Scientist: How can a small helical binder hold a surface that mixes charged arginines, polar groups and exposed hydrophobic patches? That is the problem posed by this ArsR family transcriptional regulator from Planctomycetia.

The target sequence, possibly one domain of the protein, is MIDELELLRQTPVLRKLLGHYAQLAGHDRTAWQDRLMQLDELPPREMTRLHGELIAFNWLEQNTAGCPGLRQGVVPCCYRVTTAGLRALKQADED

The starting 65-residue minibinder is SEEEIIKKFKKELFSKYADLPISEEVKDVLIQQFIEEFLKRIEEGGEATEESMKEFIEKIDKFLQ

A model of the two together, with the target as the first chain:
């Protein structure tokens, strides 16, 4: 959506978070990545909200298979950038 | 449209439950599981409307009580 791309252009931390997952993708866009836990000293609820925006825009996806976060113990969250996320990041940088 | 309702649902859940007093990884996983359950209902023939979204959120709230 045009509004979503403009939001990405105007929101440096959102662009940084998407860029983080894009950089981790490298040559293998199918690989799952650990959740980024800290960015720019943002509070944890902002990290949750920003991940939620990327997921809602279909720029990031989460994998809960093999993620025992609803069981005992700490579990890494598994995320990866989508093709749409890579395109959005590239388009946000082109102006 | 169905796509716009799904997008709205995802944003609403991550915003509404961002302050749950649980670890951040568990919170993200729990929210995604609620999203996946809603999507499954739509795939099985449910409608993606403002009403069905609100009804499902009410069920989530009751579950979390």
């Amino acid at each position: 959506m045009i509004d979503e791309l403009e939001l990405l252009r105007q929101t440096p931390v959102l662009r940084k978070l998407l860029g983080h997952y894009a950089q981790l993708a490298g040559h293998d866009r199918t690989a799952w990545q650990d959740r980024l836990m800290q960015l720019d000293e943002l509070p944890p609820r902002e990290m949750t909200r920003l991940h939620g925006e990327l997921i809602a825009f279909n720029w990031l996806e989460q994998n809960t298979a093999g993620c025992p976060g609803l069981r005992q113990g700490v579990v890494p969250c598994c995320y990866r950038v989508t093709t749409a996320g890579l395109r959005a990041l590239k388009q946000a940088d082109e102006d | 449209s169905e796509e716009e309702i799904i997008k709205k649902f995802k944003k609403e859940l991550f915003s509404k439950y961002a302050d749950l007093p649980i670890s951040e990884e568990v919170k993200d996983v729990l929210i995604q599981q609620f999203i996946e359950e809603f999507l499954k209902r739509i795939e099985e023939g449910g409608e993606a409307t403002e009403e069905s979204m609100k009804e499902f959120i009410e069920k989530i709230d009751k579950f979390l009580q």

Colleague: Each trial makes substitutions in the parent, the best binder so far, and is compared with it. All structures and binding effects here are computed, not measured.

Scientist: What comes of changing the binder's glutamate 24 to proline?

Colleague: Glu24 opens the second helix, packing against target Pro44 and hydrogen-bonding to Thr48. The substitution is predicted to strengthen binding greatly, and this becomes the parent. Pro24 trades those contacts for target Met37. Its rigid, nonpolar ring probably suits both the methionine and the start of a helix.

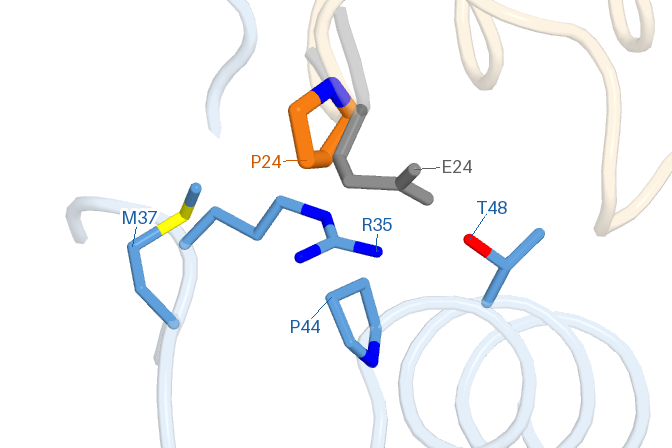
Glutamate 24 to proline near target Arg35, Met37, Pro44 and Thr48, with the old side chain gray, the new one orange and target residues blue. Only one of the repeated predictions is pictured each time, with dashes for its possible hydrogen bonds; a bond that most other predictions lack is treated as absent in the text.

Scientist: And proline 24 to tyrosine?

Colleague: Replacing the ring that rests on target Met37 is predicted to weaken binding sharply. Tyr24 reaches both Arg35 and Met37, but the wider contact apparently cannot make up for losing proline's compact rigidity.

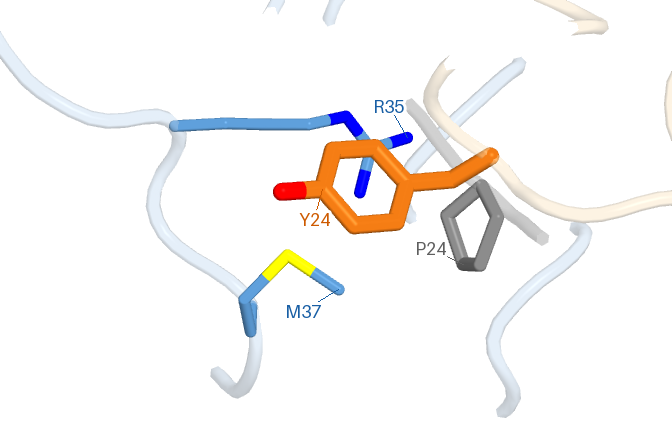
Proline 24 to tyrosine, with target Arg35 and Met37.

Scientist: What about lysine 10 to tyrosine, in the first helix?

Colleague: Lys10 lies against target Ala56. Much weaker binding is predicted. Tyr10 touches Ile55 as well as Ala56, and binder Lys11, Phe14 and Asp28 gain contacts too, so the contacts leave this loss unexplained.

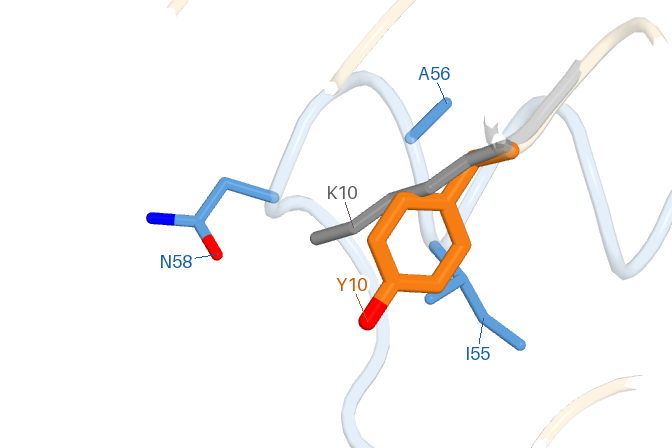
Lysine 10 to tyrosine, with target Ile55, Ala56 and Asn58.

Scientist: Suppose we combine serine 15 to alanine with aspartate 28 to asparagine.

Colleague: Ser15 grazes target Arg49, while Asp28, in the second helix, forms a salt bridge with target Arg35 and a hydrogen bond to Tyr79. Together they are predicted to weaken binding severely, and no reliable placement emerges. Losing the charge that pairs with Arg35 is a plausible cause, though neither substitution is isolated.

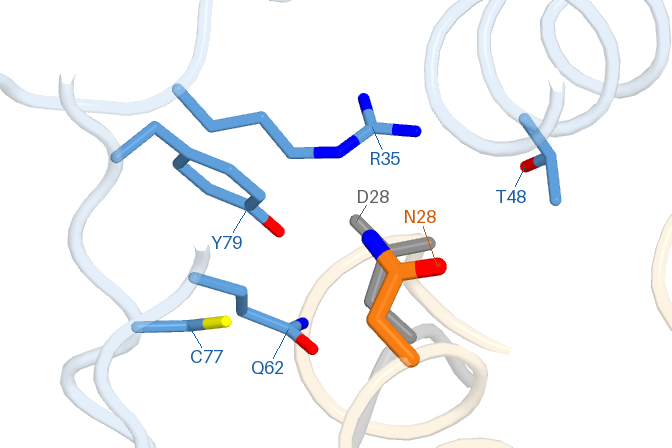
Aspartate 28 to asparagine, overlaid on the parent's pose, with target Arg35, Gln62 and Tyr79.

Scientist: How does phenylalanine 14 to threonine fare alongside aspartate 28 to alanine?

Colleague: Phe14, in the first helix, covers target Gly52 and Ile55, and Asp28 engages Arg35 and Tyr79. This pair is predicted to weaken binding greatly, leaving the binder's position uncertain. Either the lost aromatic cover or the lost carboxylate could be responsible.

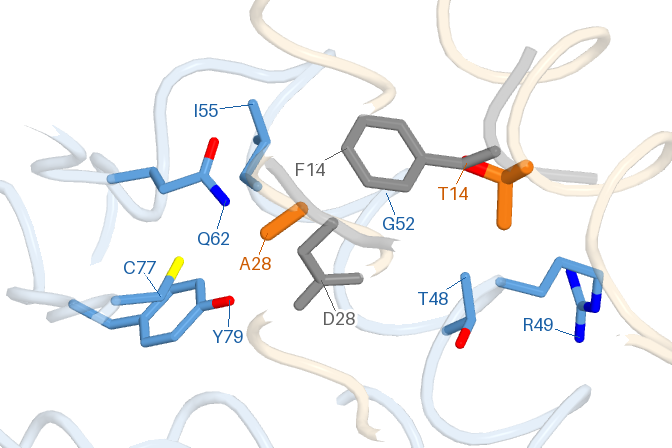
Phenylalanine 14 to threonine and aspartate 28 to alanine, overlaid on the parent's pose, with target Gly52, Ile55 and Tyr79.

Scientist: What does alanine 18 to lysine do?

Colleague: Ala18 sits in the loop between these helices, against target Arg45 and Thr48. Lysine is predicted to weaken binding drastically, with no trustworthy arrangement of the complex. A long, positive side chain may be both crowded there and repelled by Arg45.

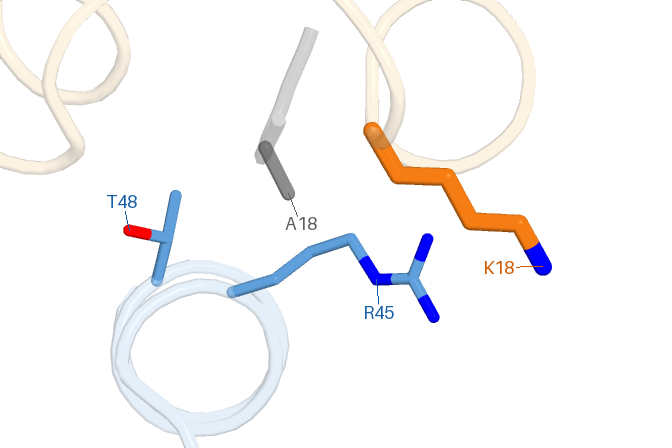
Alanine 18 to lysine, with target Arg45 and Thr48.

Scientist: And aspartate 28 to tryptophan?

Colleague: Asp28 has its polar links to target Arg35 and Tyr79. The prediction is far weaker binding and no dependable pose. A bulky, neutral indole cannot form the salt bridge and may not fit.

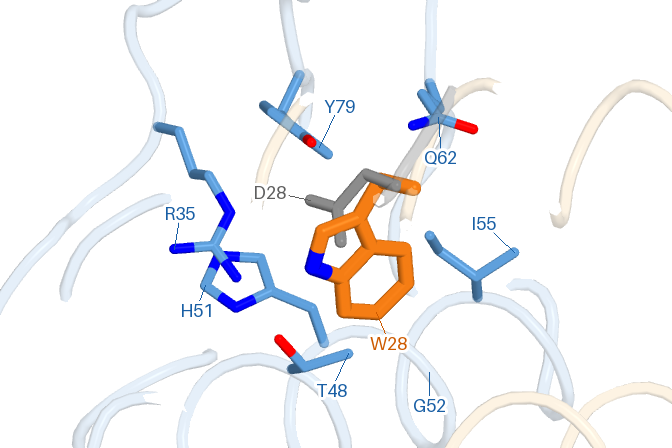
Aspartate 28 to tryptophan, overlaid on the parent's pose, with target Arg35, His51 and Tyr79.

Scientist: What about valine 26 to methionine with aspartate 28 to methionine?

Colleague: Val26, also in the second helix, only brushes target Val75, whereas Asp28 pairs with Arg35. The two are predicted to weaken binding heavily, and the docking becomes uncertain. The missing charge is again a suspect, but Met26 may contribute.

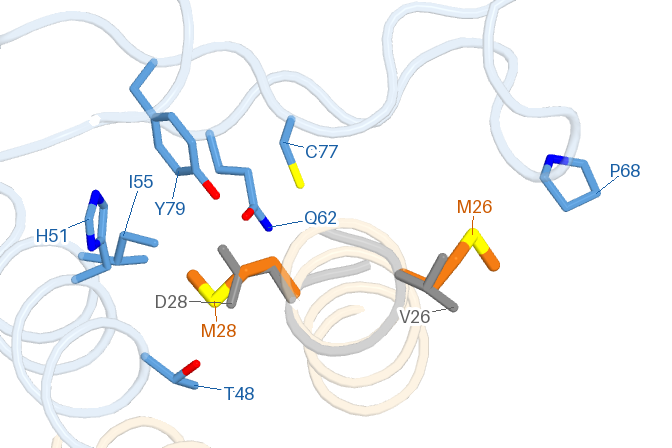
Valine 26 and aspartate 28 to methionine, with target Gln62, Cys77 and Tyr79.

Scientist: And aspartate 28 to isoleucine alone?

Colleague: Giving up the carboxylate that meets target Arg35 and Tyr79 is predicted to weaken binding greatly. No convincing pose results. Isoleucine is much smaller than tryptophan, which suggests that chemistry matters here as well as size.

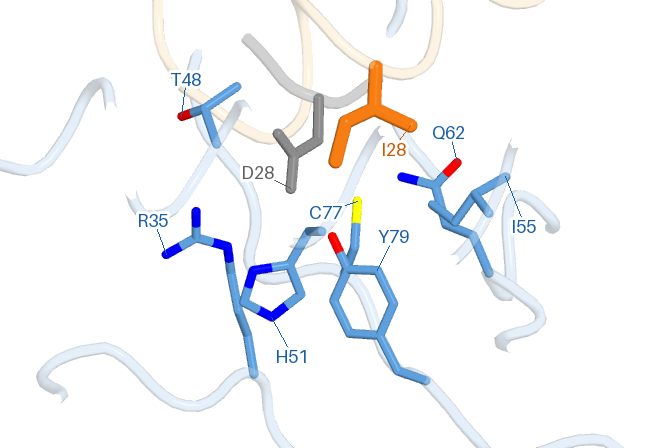
Aspartate 28 to isoleucine, with target Arg35, Gln62 and Tyr79.

Scientist: What happens with serine 15 to isoleucine?

Colleague: Ser15, late in the first helix, makes only glancing contact with target Arg49. This trial is predicted to weaken binding. Ile15 does pack against Arg49, but a branched hydrophobic group may be a poor neighbor for its charged tip.

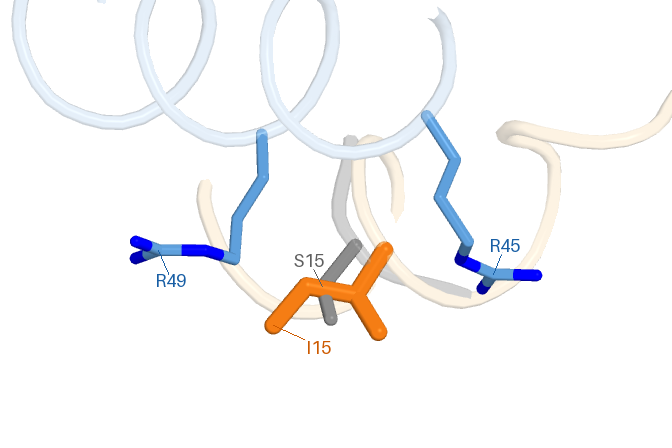
Serine 15 to isoleucine, with target Arg45 and Arg49.

Scientist: And glutamine 32 to asparagine?

Colleague: Gln32, in the second helix, rests against target Gln62. The shortening is predicted to strengthen binding, so Asn32 joins Pro24 in the parent. It keeps the Gln62 contact, and binder Asp28 gains packing against Arg35. Perhaps the shorter amide lets the helix settle more snugly.

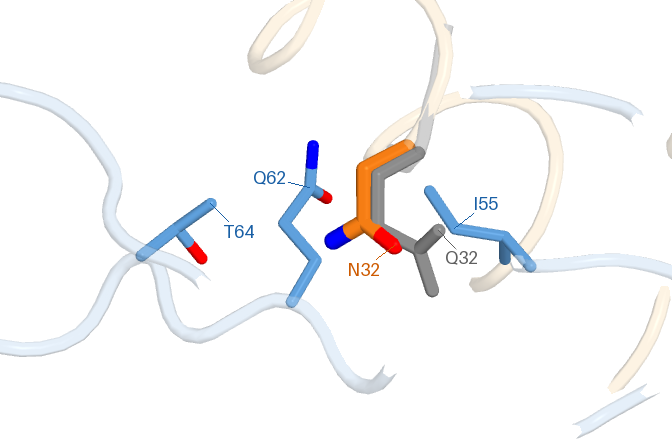
Glutamine 32 to asparagine, with target Ile55, Gln62 and Thr64.

Scientist: What of aspartate 28 to glutamate?

Colleague: Asp28 now packs on target Arg35 besides holding its salt bridge and the Tyr79 hydrogen bond. Glutamate is predicted to weaken binding, though less than tryptophan or isoleucine. It preserves those interactions and adds hydrogen bonds to Thr48 and, through backbone, Gln62. Elsewhere, binder Glu25 gains Arg35 and Glu36 bonds to Thr64, but Val29 loses target Cys77. The extra length may shift the helix unfavorably.

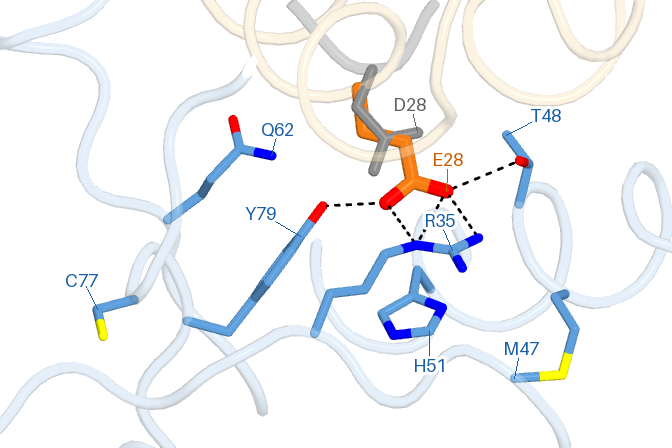
Aspartate 28 to glutamate, with target Arg35, Thr48, Gln62 and Tyr79.

Scientist: How about glutamate 25 to phenylalanine?

Colleague: Glu25, early in the second helix, lies against target Met37 and Pro76. The aromatic ring is predicted to weaken binding substantially. Phe25 touches the same residues, so packing offers no explanation; the negative charge near Arg35 may matter.

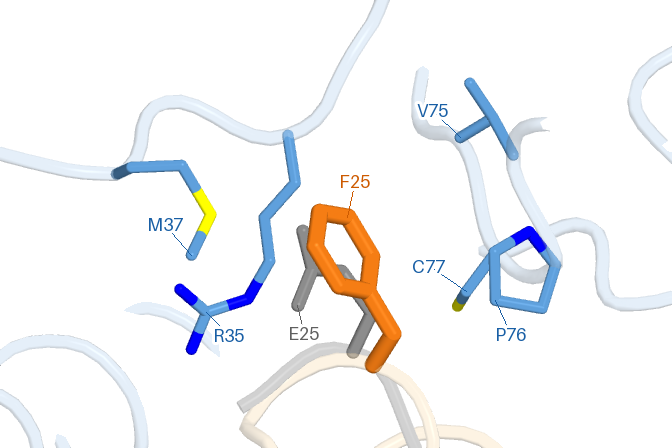
Glutamate 25 to phenylalanine, with target Arg35, Met37 and Pro76.

Scientist: And the binder's glutamate 4 to methionine?

Colleague: Glu4, early in the first helix, touches target Met1. Predicted binding is essentially unchanged, and the parent stays. Met4 makes no lasting contact, suggesting that this position is peripheral.

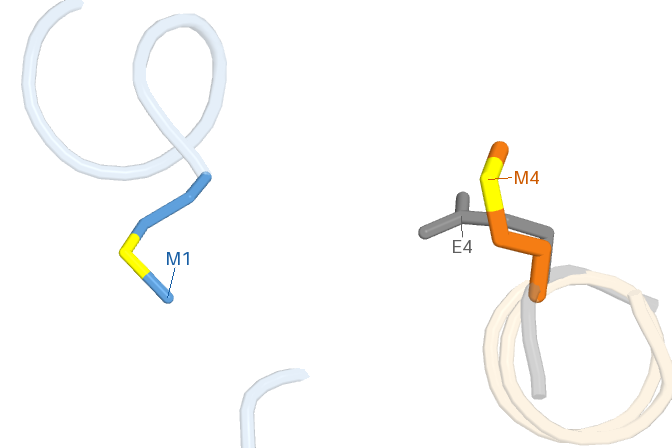
Glutamate 4 to methionine, with target Met1.

Scientist: What follows from lysine 10 to asparagine with glutamate 25 to arginine?

Colleague: Lys10 contacts target Ala56, and Glu25 contacts Met37 and Pro76. The combination is predicted to weaken binding greatly, with no well-defined complex. Arg25 could repel target Arg35, or Asn10 could cost packing and helix stability; the trial cannot separate them.

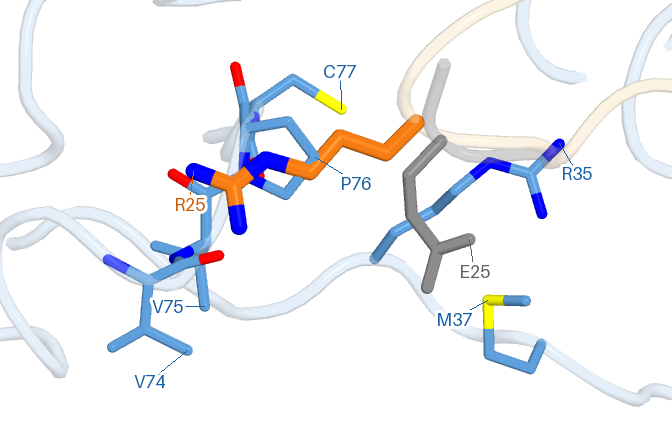
Glutamate 25 to arginine, overlaid on the parent's pose, with target Arg35, Met37 and Pro76.

Scientist: And alanine 18 to tyrosine with aspartate 19 to leucine?

Colleague: Both loop residues lean on target Arg45, and Ala18 also meets Thr48. These substitutions are predicted to weaken binding severely, and the binder finds no reliable seat. Crowding at 18 would agree with the lysine result, but removing an acid beside Arg45 could also hurt.

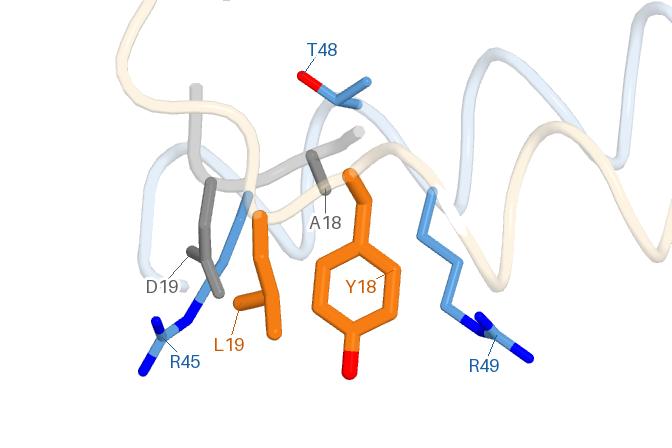
Alanine 18 to tyrosine and aspartate 19 to leucine, with target Arg45, Thr48 and Arg49.

Scientist: What about proline 24 to alanine?

Colleague: Pro24 packs against target Met37. Alanine is predicted to weaken binding, though less than tyrosine. It only skims Arg35 and Met37, so being small and nonpolar seems insufficient without proline's ring.

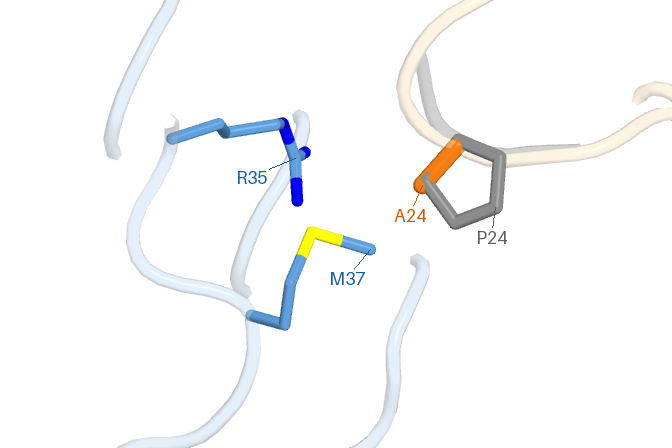
Proline 24 to alanine, with target Arg35 and Met37.

Scientist: And aspartate 28 to glutamine?

Colleague: Asp28 binds target Arg35 and Tyr79 in the modelled parent. The amide is predicted to weaken binding sharply, leaving no credible pose. Glutamine resembles glutamate in size yet fares much worse, which points to the negative charge.

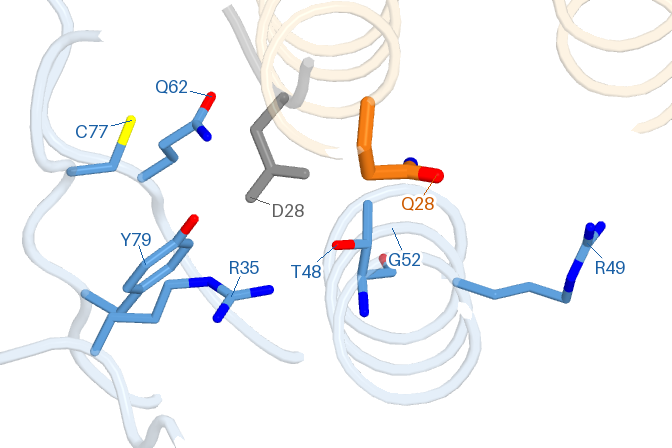
Aspartate 28 to glutamine, with target Arg35, Gln62 and Tyr79.

Scientist: What about lysine 11 to leucine with serine 23 to aspartate?

Colleague: Lys11, in the first helix, packs on target Ala56 and Phe57; Ser23, in the loop, has no persistent target contact. The pair is predicted to strengthen binding and is kept. Leu11 retains both contacts and adds Glu53, while Asp23 stays clear of the target. Leucine may suit that hydrophobic patch, and aspartate may cap the second helix, but neither can be credited alone.

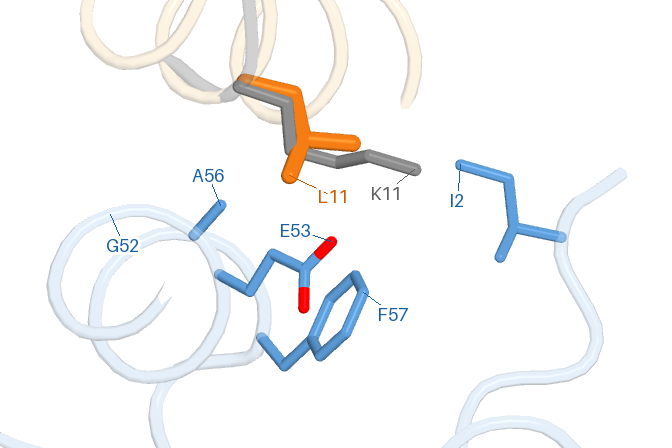
Lysine 11 to leucine, with target Glu53, Ala56 and Phe57.

Scientist: Which design is best overall?

Colleague: The one carrying Leu11, Asp23, Pro24 and Asn32. It is predicted to bind far more strongly than the start, with a confidently modelled interface.

Its sequence is SEEEIIKKFKLELFSKYADLPIDPEVKDVLINQFIEEFLKRIEEGGEATEESMKEFIEKIDKFLQ

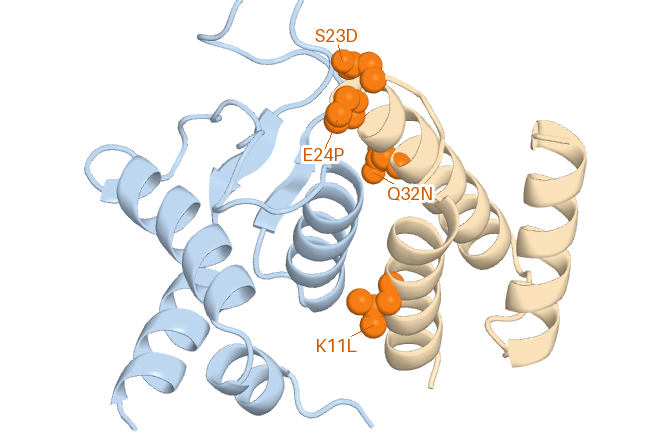
The final complex, with the target pale blue, the binder pale orange and side chains that differ from the start as orange spheres.

Scientist: So what does this target want from a binder?

Colleague: The predictions favor a short acid at binder position 28, facing target Arg35 and Tyr79. They also favor proline at 24 against Met37, glutamate at 25 beside Met37 and Pro76, and asparagine at 32, which packs on Gln62 and hydrogen-bonds to Thr64 in the final model.

Along the first helix, the favored design lays Leu11 on target Ala56 and Phe57, and Phe14 over Gly52 and Ile55, though neither is tested alone. Binder Lys7 and Asp19 form salt bridges with target Glu4 and Arg45, and small residues suit positions 15 and 18.

The predictions argue against a neutral or longer residue at 28, lysine at 18, isoleucine at 15, and aromatic rings at 10, 24 or 25. Extra contacts alone are a poor guide here; charge and fit appear to matter more.